The target was a DUF4440 domain-containing protein from Phycisphaerae.

Target sequence: MSSIGNGTEGLGEAVDAFYSALLAMFGGDAAPMKAAWWHDDDVSYMGPGGDHRVGWDEIASEWDRQASLDLGGQVTPERRHLLTGEDLAVFTCVETGANLVDGRTAPVSIRASTVLRKRDGVWKVVAHQSDRLDHVAITS

Starting antibody Fv, numbered sequentially along each chain: VH: EVQLQESGPSLVKPSQTLSLTCSVTGDSVTSGQWNWIRKFPGNKLEYMGYISSRGRTYYNPSLESRISITRDTSKNQYYLQLNSVTTEDTATYFCARTSYESPFSYWGQGTTLTVSS VL: QAVVTQESALTTSPGETVTLTCRSSTGTVKPGGHTNWVQEKPDHLFTGLIGGTLNRFPGVPARFSGSLIGDKAALTITGAQTEDEAIYFCALWSSPHYVFGGGTKLTVL

Folding the sequences together gives this model.
């Protein structure tokens, strides 16, 4: 994904890096996800299980825990939308795919918002919120 | 219902290798995270390590040079090997299951190991 | 390495409410954290009670609840019963693995 225009150079790459890092984390490696975030005291994460974490120390610990589960599978961002400002951007999507939870394939369908901040020409994540779409899931 | 049962020797000499088996019924050893934990005299618990649903291992750094965790999916078992034991390894050894969001939900009954000449 | 601290012993009576706590040397135990509580009864009978700080496992009596109090995790038994006499361990996620507390011996008289 390329970014064009008003100071958004590298933004698409930062979004791609976050989702590549998510895949690595499902495979047991949290290091790429930790690198995708700014390590500030005011970053935030609201996971699909309903948790709300503030500050890098809490969030980094959660990435290590999720990596330890070794879930596997894959998730891709679909229905992508990017709202851009000069030094903040909001990426929204539906994350779809599957994990392996307790030995069973578990479908993933999660609405997500990711906030990125530019600092010294570099975009990284400062907030991520997700919720599951269980309440709108369709059984064929 | 998931059930875990430890088995192995009750007595091992210093410098030998301890080998323990955890037999799992009611679920597959490829489902969840499978742990080894030991309880020392004096009631202190130590987390030793795990083997994941996909076969990846993690070892507590305090044991990393001596510990190995493996599995046999056809027998639905996983194993602990602890090399170069000393009397400080005398403990009751437990296998335990962690499932998604449910750490240490099911435990075996434990097997007591004494390391003595 | 994190040190996880619990009360060594507590005494209560049937029908009373008792709260056990679990503190980490590395900082505050946070909401939605990874505090887990297990019960040990005689002859090494371990049973999981609470995971994810607040989530009671299936089959665990409703009198057991998890919470946070200040910077510590807590297990509360509301209306203790004589069969609740046991040793209770907490386990905290302290990357990259769980660390157990020293256990609290609960006596119910």

All structures and binding outcomes described here were computed, and none was measured.

## Mutant 1: VH 53 and VL 33

This mutant carried alanine in place of VH Ser53, which grazed target Leu69 and Asp70, and serine in place of VL Gly33, which grazed target Arg53. Predicted affinity was neither gained nor lost, and the starting design was retained. Ala53 remained peripheral, Ser33 made no stable contact, and VL Gly32 lost its backbone hydrogen bond to target Arg53.

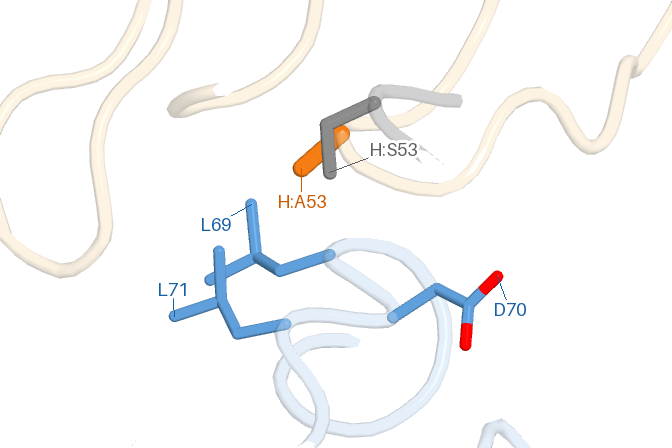
Alanine in place of VH Ser53, with the old side chain gray, the new one orange and target Leu69, Asp70 and Leu71 blue. Each close-up shows one of several predicted models, with close polar atoms joined by dashes; a bond that most other predictions lack is treated as absent in the text.

## Mutant 2: VH 100

Leucine was introduced in place of VH Tyr100, a CDR-H3 residue that lay against target Leu69, Leu71 and Val101 and hydrogen-bonded through its backbone to Asp102. The mutant behaved as an improved binder in the model and became the best design so far. Leu100 contacted target Gln66 and Leu69, and its backbone bonded to Arg65 instead. VH Ser53 gained a backbone bond to target Leu69, although VH Ser31 lost its bond to Asp102. The smaller aliphatic side chain may have let the neighboring loops settle closer.

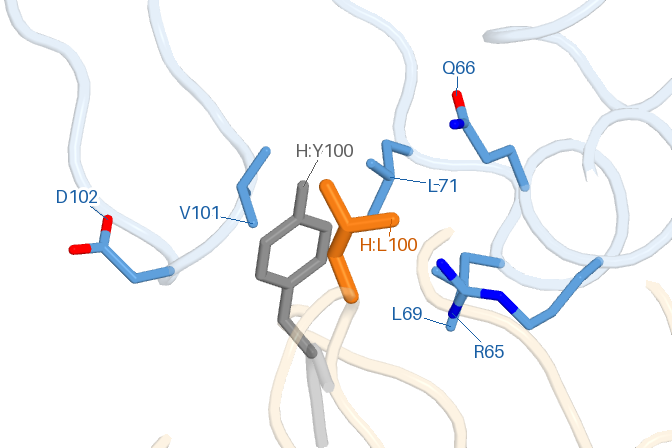
Leucine in place of VH Tyr100, with target Arg65, Gln66, Leu69, Leu71, Val101 and Asp102.

## Mutant 3: VH 53 and VL 34

Alanine in place of VH Ser53, now backbone-bonded to target Leu69, was combined with asparagine in place of VL His34, which rested against and hydrogen-bonded to target Arg65. Introducing the pair raised predicted binding, and both changes were carried forward. Ala53 kept the backbone bond and met target Leu71, a suitable partner for a methyl group, while Asn34 bonded to target Arg53. VH Arg54 also gained a backbone bond to target Asp70. Neither change was tested alone, so the credit could not be divided.

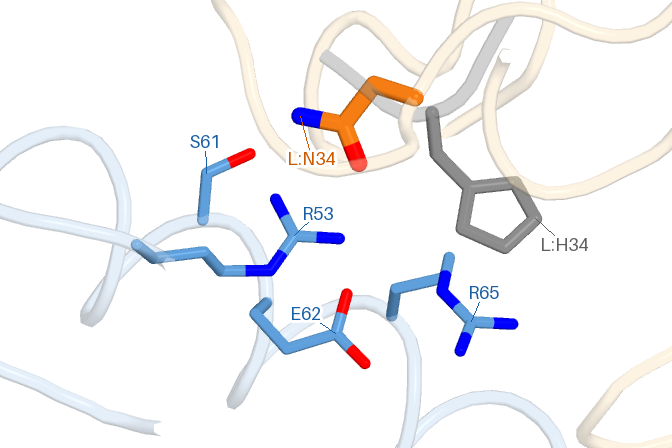
Asparagine in place of VL His34, with target Arg53, Ser61, Glu62 and Arg65.

## Mutant 4: VH 100

Tyrosine was restored in place of VH Leu100, which contacted target Arg65, Gln66 and Leu69. As a result, predicted affinity was lost, and leucine was kept. Tyr100 preserved those contacts, reached target Pro48 and Leu71, and hydrogen-bonded to Gln66. These additions did not explain the decline, though accommodating the rigid ring may have carried a cost.

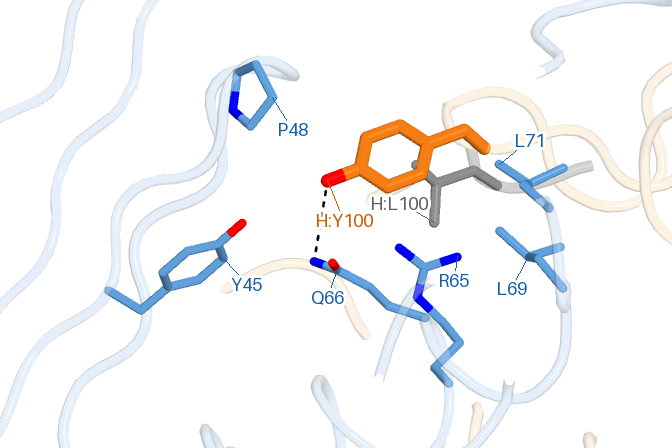
Tyrosine in place of VH Leu100, with target Pro48, Arg65, Gln66, Leu69 and Leu71.

## Mutant 5: VH 32 and VH 100

This mutant had glutamine in place of VH Gly32, at the fringe of target Leu69 and Leu71, and glycine in place of VH Leu100, which lay against target Gln66 and Leu69. It was modelled as a compromised binder and set aside. Gln32 found no lasting partner, Gly100 kept only its backbone bond to target Arg65, and VH Ala53 and Arg54 lost their backbone bonds to the target. Removal of leucine's nonpolar surface was a plausible cause, but glutamine could also have contributed.

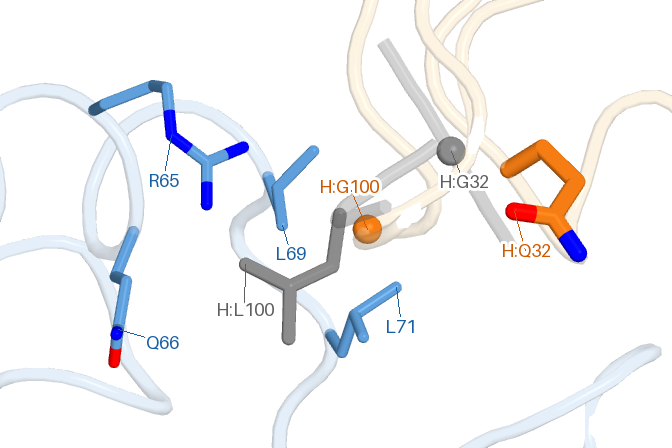
Glycine in place of VH Leu100 and glutamine in place of VH Gly32, with target Arg65, Gln66, Leu69 and Leu71.

## Mutant 6: VH 50

Isoleucine was put in place of VH Tyr50, whose ring lay against target Ser68. The change lowered predicted binding and was discarded. Ile50 only skimmed that serine, VH Gln33 lost its hydrogen bonds to it, and VH Ala53 lost its bond to target Leu69. Although VH Tyr58 now contacted target Ser68, the original ring seemed to support the surrounding polar network better.

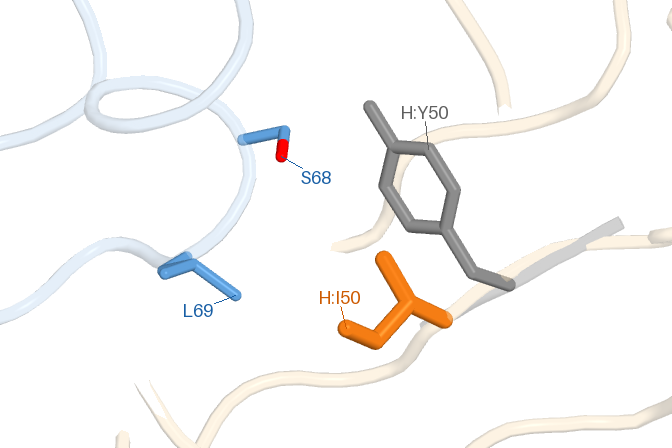
Isoleucine in place of VH Tyr50, with target Ser68 and Leu69.

## Mutant 7: VH 105 and VL 30

Glutamate in place of VH Ser105, which had no stable target contact, accompanied arginine in place of VL Lys30, which touched target Glu58. Computed affinity was essentially unchanged, and neither change was adopted. Glu105 stayed out of contact, while Arg30 still met target Glu58, as might be expected when one positive side chain replaces another.

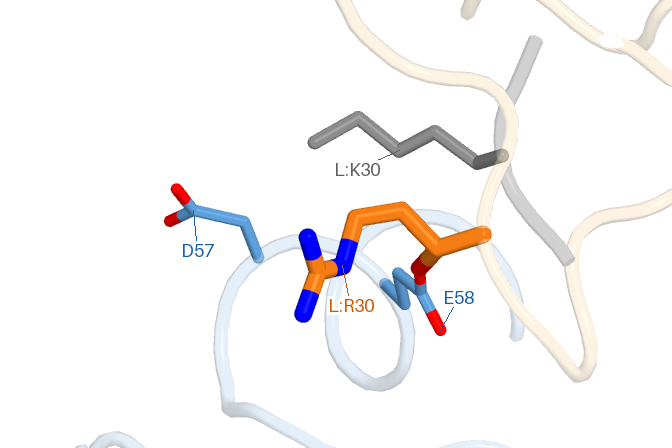
Arginine in place of VL Lys30, with target Asp57 and Glu58.

## Mutant 8: VL 31

Lysine was introduced in place of VL Pro31, a CDR-L1 residue at the edge of target Glu58. The mutant was predicted to be equivalent to the best design so far, which was retained. Lys31 only brushed target Asp57 and Glu58, and VL Lys30 lost contact with the latter. Nearby opposite charges apparently offered little without a stable salt bridge.

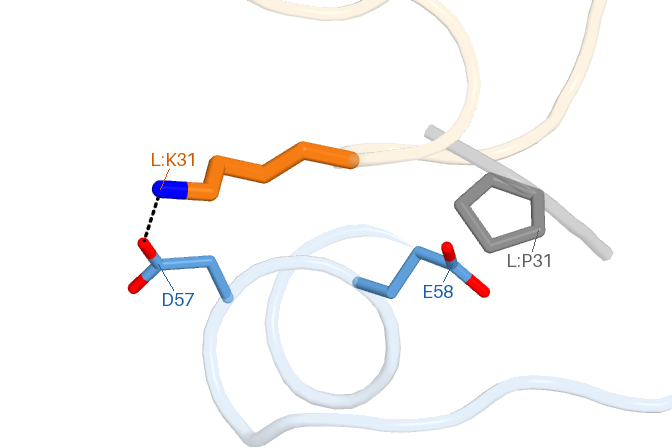
Lysine in place of VL Pro31, with target Asp57 and Glu58 and the old binder laid onto the new pose.

## Mutant 9: VL 32 and VL 98

Arginine in place of VL Gly32, whose backbone bonded to target Arg53, was paired with leucine in place of VL Tyr98, which lightly touched target Arg65. The pair sharply lowered predicted binding and was rejected. Arg32 kept the backbone bond and added contacts with target His52 and Arg53, Leu98 lost touch with the target, and VL Trp93 no longer lay against target Asp64. Either two arginines in close proximity or weakened support for CDR-L3 could have been responsible.

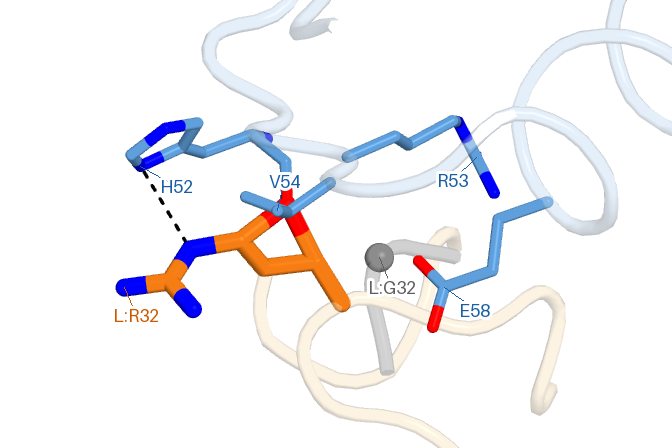
Arginine in place of VL Gly32, with target His52, Arg53, Val54 and Glu58.

## Mutant 10: VH 101 and VH 102

Tyrosine was introduced in place of both VH Glu101, which formed a salt bridge with target Arg132, and VH Ser102, which had no persistent contact. Predicted affinity was gained, and this mutant became the best design so far. Tyr101 lay against target Pro48 and Gly49, Tyr102 met target Asp102, and VH Arg97 bonded to that aspartate's backbone. Broad aromatic contact with these loops probably outweighed the lost salt bridge, although the tyrosines were not tested separately.

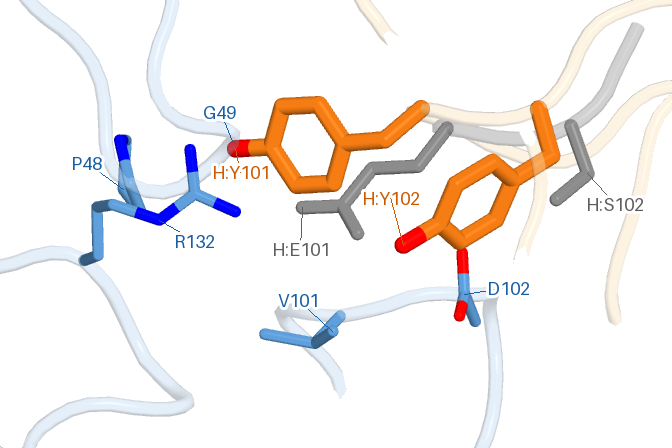
Tyrosines in place of VH Glu101 and Ser102, with target Pro48, Gly49, Val101, Asp102 and Arg132.

## Mutant 11: VL 33 and VL 55

This mutant combined serine in place of VL Gly33, bordering target Arg53 and Glu58, with lysine in place of VL Asn55, bordering target Gly49, Gly50 and Asp51. It behaved in the model much like the best design so far and was not kept. Both positions remained marginal, and a new backbone bond from VL Gly32 to target Glu58 may have offset the loss of the VH Arg97 bond.

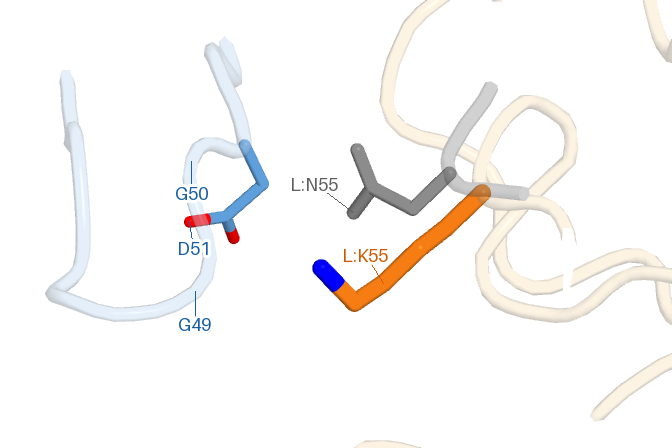
Lysine in place of VL Asn55, with target Gly49, Gly50 and Asp51.

## Mutant 12: VL 31 and VL 35

Leucine in place of VL Pro31, which grazed target His52 and Glu58, came with isoleucine in place of VL Thr35, which lacked stable target contacts. These changes left predicted binding intact and were not adopted. Neither hydrophobic side chain found a surface to cover, and VL Asn34 exchanged its hydrogen bond to target Glu62 for one to Ser61.

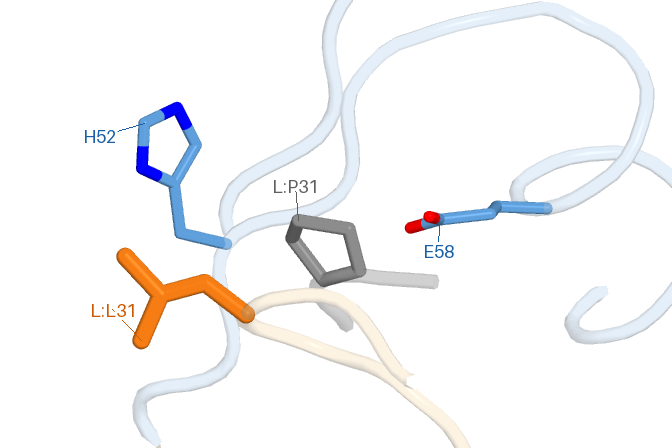
Leucine in place of VL Pro31, with target His52 and Glu58.

## Mutant 13: VL 55

Lysine in place of VL Asn55, the CDR-L2 residue skirting target Gly49 to Asp51, was examined alone. No appreciable gain or loss of affinity was predicted, so asparagine stayed. Lys55 bonded to the backbone of target Gly49, while VL Trp93 lost packing against target Ser61. A peripheral hydrogen bond, competing with water, was probably worth little.

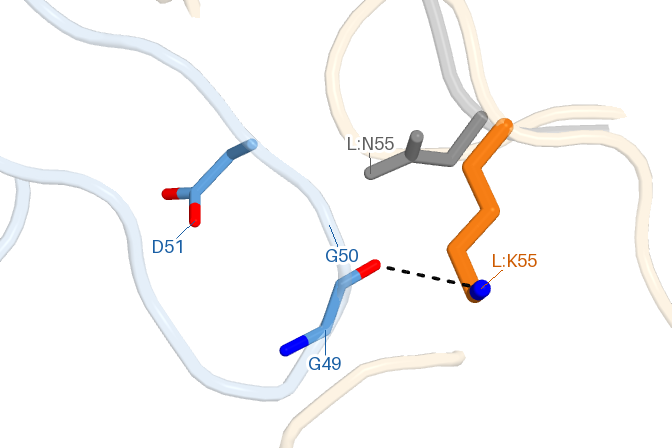
Lysine in place of VL Asn55, beside target Gly49, Gly50 and Asp51.

## Mutant 14: VH 100 and VL 31

Tyrosine in place of VH Leu100, now contacting target Arg65, Gln66 and Leu71, was combined with alanine in place of VL Pro31, near target His52 and Glu58. The model ranked this mutant as a poorer binder, and it was dropped. Tyr100 hydrogen-bonded to target Gln66 but lacked the backbone bond to Arg65, while Ala31 remained peripheral. Tyrosine was the likelier cause, since it had already been disfavored here and VL 31 had tolerated other residues.

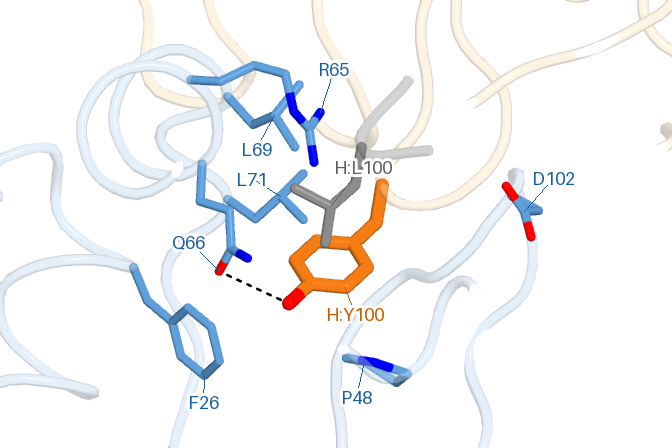
Tyrosine in place of VH Leu100, with target Arg65, Gln66, Leu69 and Leu71 among the residues drawn.

## Mutant 15: VH 32 and VL 98

This mutant carried phenylalanine in place of VH Gly32, which skimmed target Leu69 and Leu71, and leucine in place of VL Tyr98, which skimmed target Arg65. Predicted binding fell steeply, and both changes were discarded. Phe32 made only glancing contacts and Leu98 no stable ones. Hydrogen bonds from VH Arg97 to target Asp102 and from VL Trp93 to target Ser61 disappeared. Leu98 was common to this mutant and mutant 9, suggesting a structural role for the tyrosine, but each also replaced a glycine with a bulky residue.

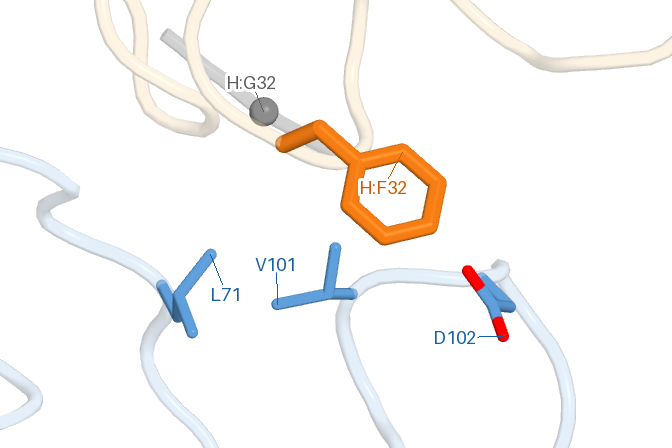
Phenylalanine in place of VH Gly32, with target Leu71, Val101 and Asp102.

## Mutant 16: VL 33

Serine in place of VL Gly33, on the margin of target Arg53 and Glu58, was tested alone. Modelled affinity stayed about level, and glycine was retained. Ser33 made the same faint contacts. VL Asn34 gained packing against target Arg65, while the VH Arg97 bond and the packing of VL Trp93 on target Ser61 were lost. The position appeared to tolerate a small side chain without using it.

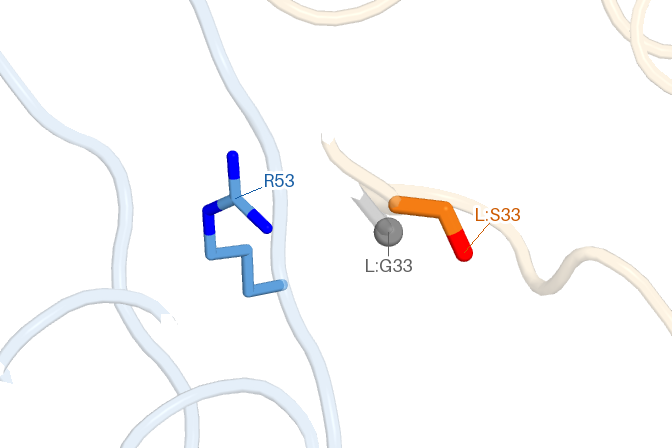
Serine in place of VL Gly33, with target Arg53.

## The final design and the target's preferences

The best design overall was mutant 10, which carried VH Ala53, Leu100, Tyr101 and Tyr102 and VL Asn34. It was predicted to bind far better than the starting design, with a confidently modelled interface.

Final sequence: VH: EVQLQESGPSLVKPSQTLSLTCSVTGDSVTSGQWNWIRKFPGNKLEYMGYISARGRTYYNPSLESRISITRDTSKNQYYLQLNSVTTEDTATYFCARTSLYYPFSYWGQGTTLTVSS VL: QAVVTQESALTTSPGETVTLTCRSSTGTVKPGGNTNWVQEKPDHLFTGLIGGTLNRFPGVPARFSGSLIGDKAALTITGAQTEDEAIYFCALWSSPHYVFGGGTKLTVL

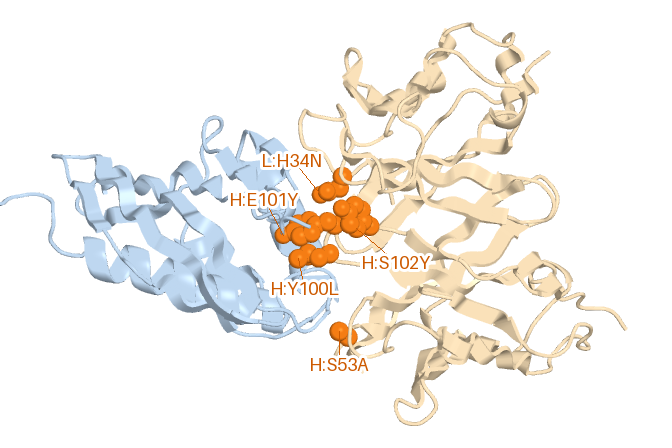
The final complex, with the target pale blue, the binder pale orange and side chains differing from the start as orange spheres.

The predictions favored a medium-sized aliphatic residue at VH 100, beside target Gln66 and Leu71, followed by a pair of aromatic residues reaching target Pro48, Gly49 and Asp102. They also favored the ring of VH Tyr50 against target Ser68, alongside the hydrogen bonds of VH Gln33. A small nonpolar residue at VH 53 and an amide at VL 34, facing target Arg53 and Glu62, were favored as a pair.

Other contacts persisted without being tested directly. VH Ser52, Arg54 and Arg56 surrounded target Asp70 with hydrogen-bond donors and positive charge, while VL Trp93 and Ser95 supplied an aromatic face and a hydroxyl to the target helix around Ser61 to Arg65.

The changes tried at VL 30, 31, 33, 35 and 55 and VH 105 offered no predicted benefit. The predictions argued against tyrosine at VH 100 and isoleucine at VH 50. On the less certain evidence of paired changes, they also disfavored glycine at VH 100, large residues in place of either chain's Gly32, and leucine in place of VL Tyr98.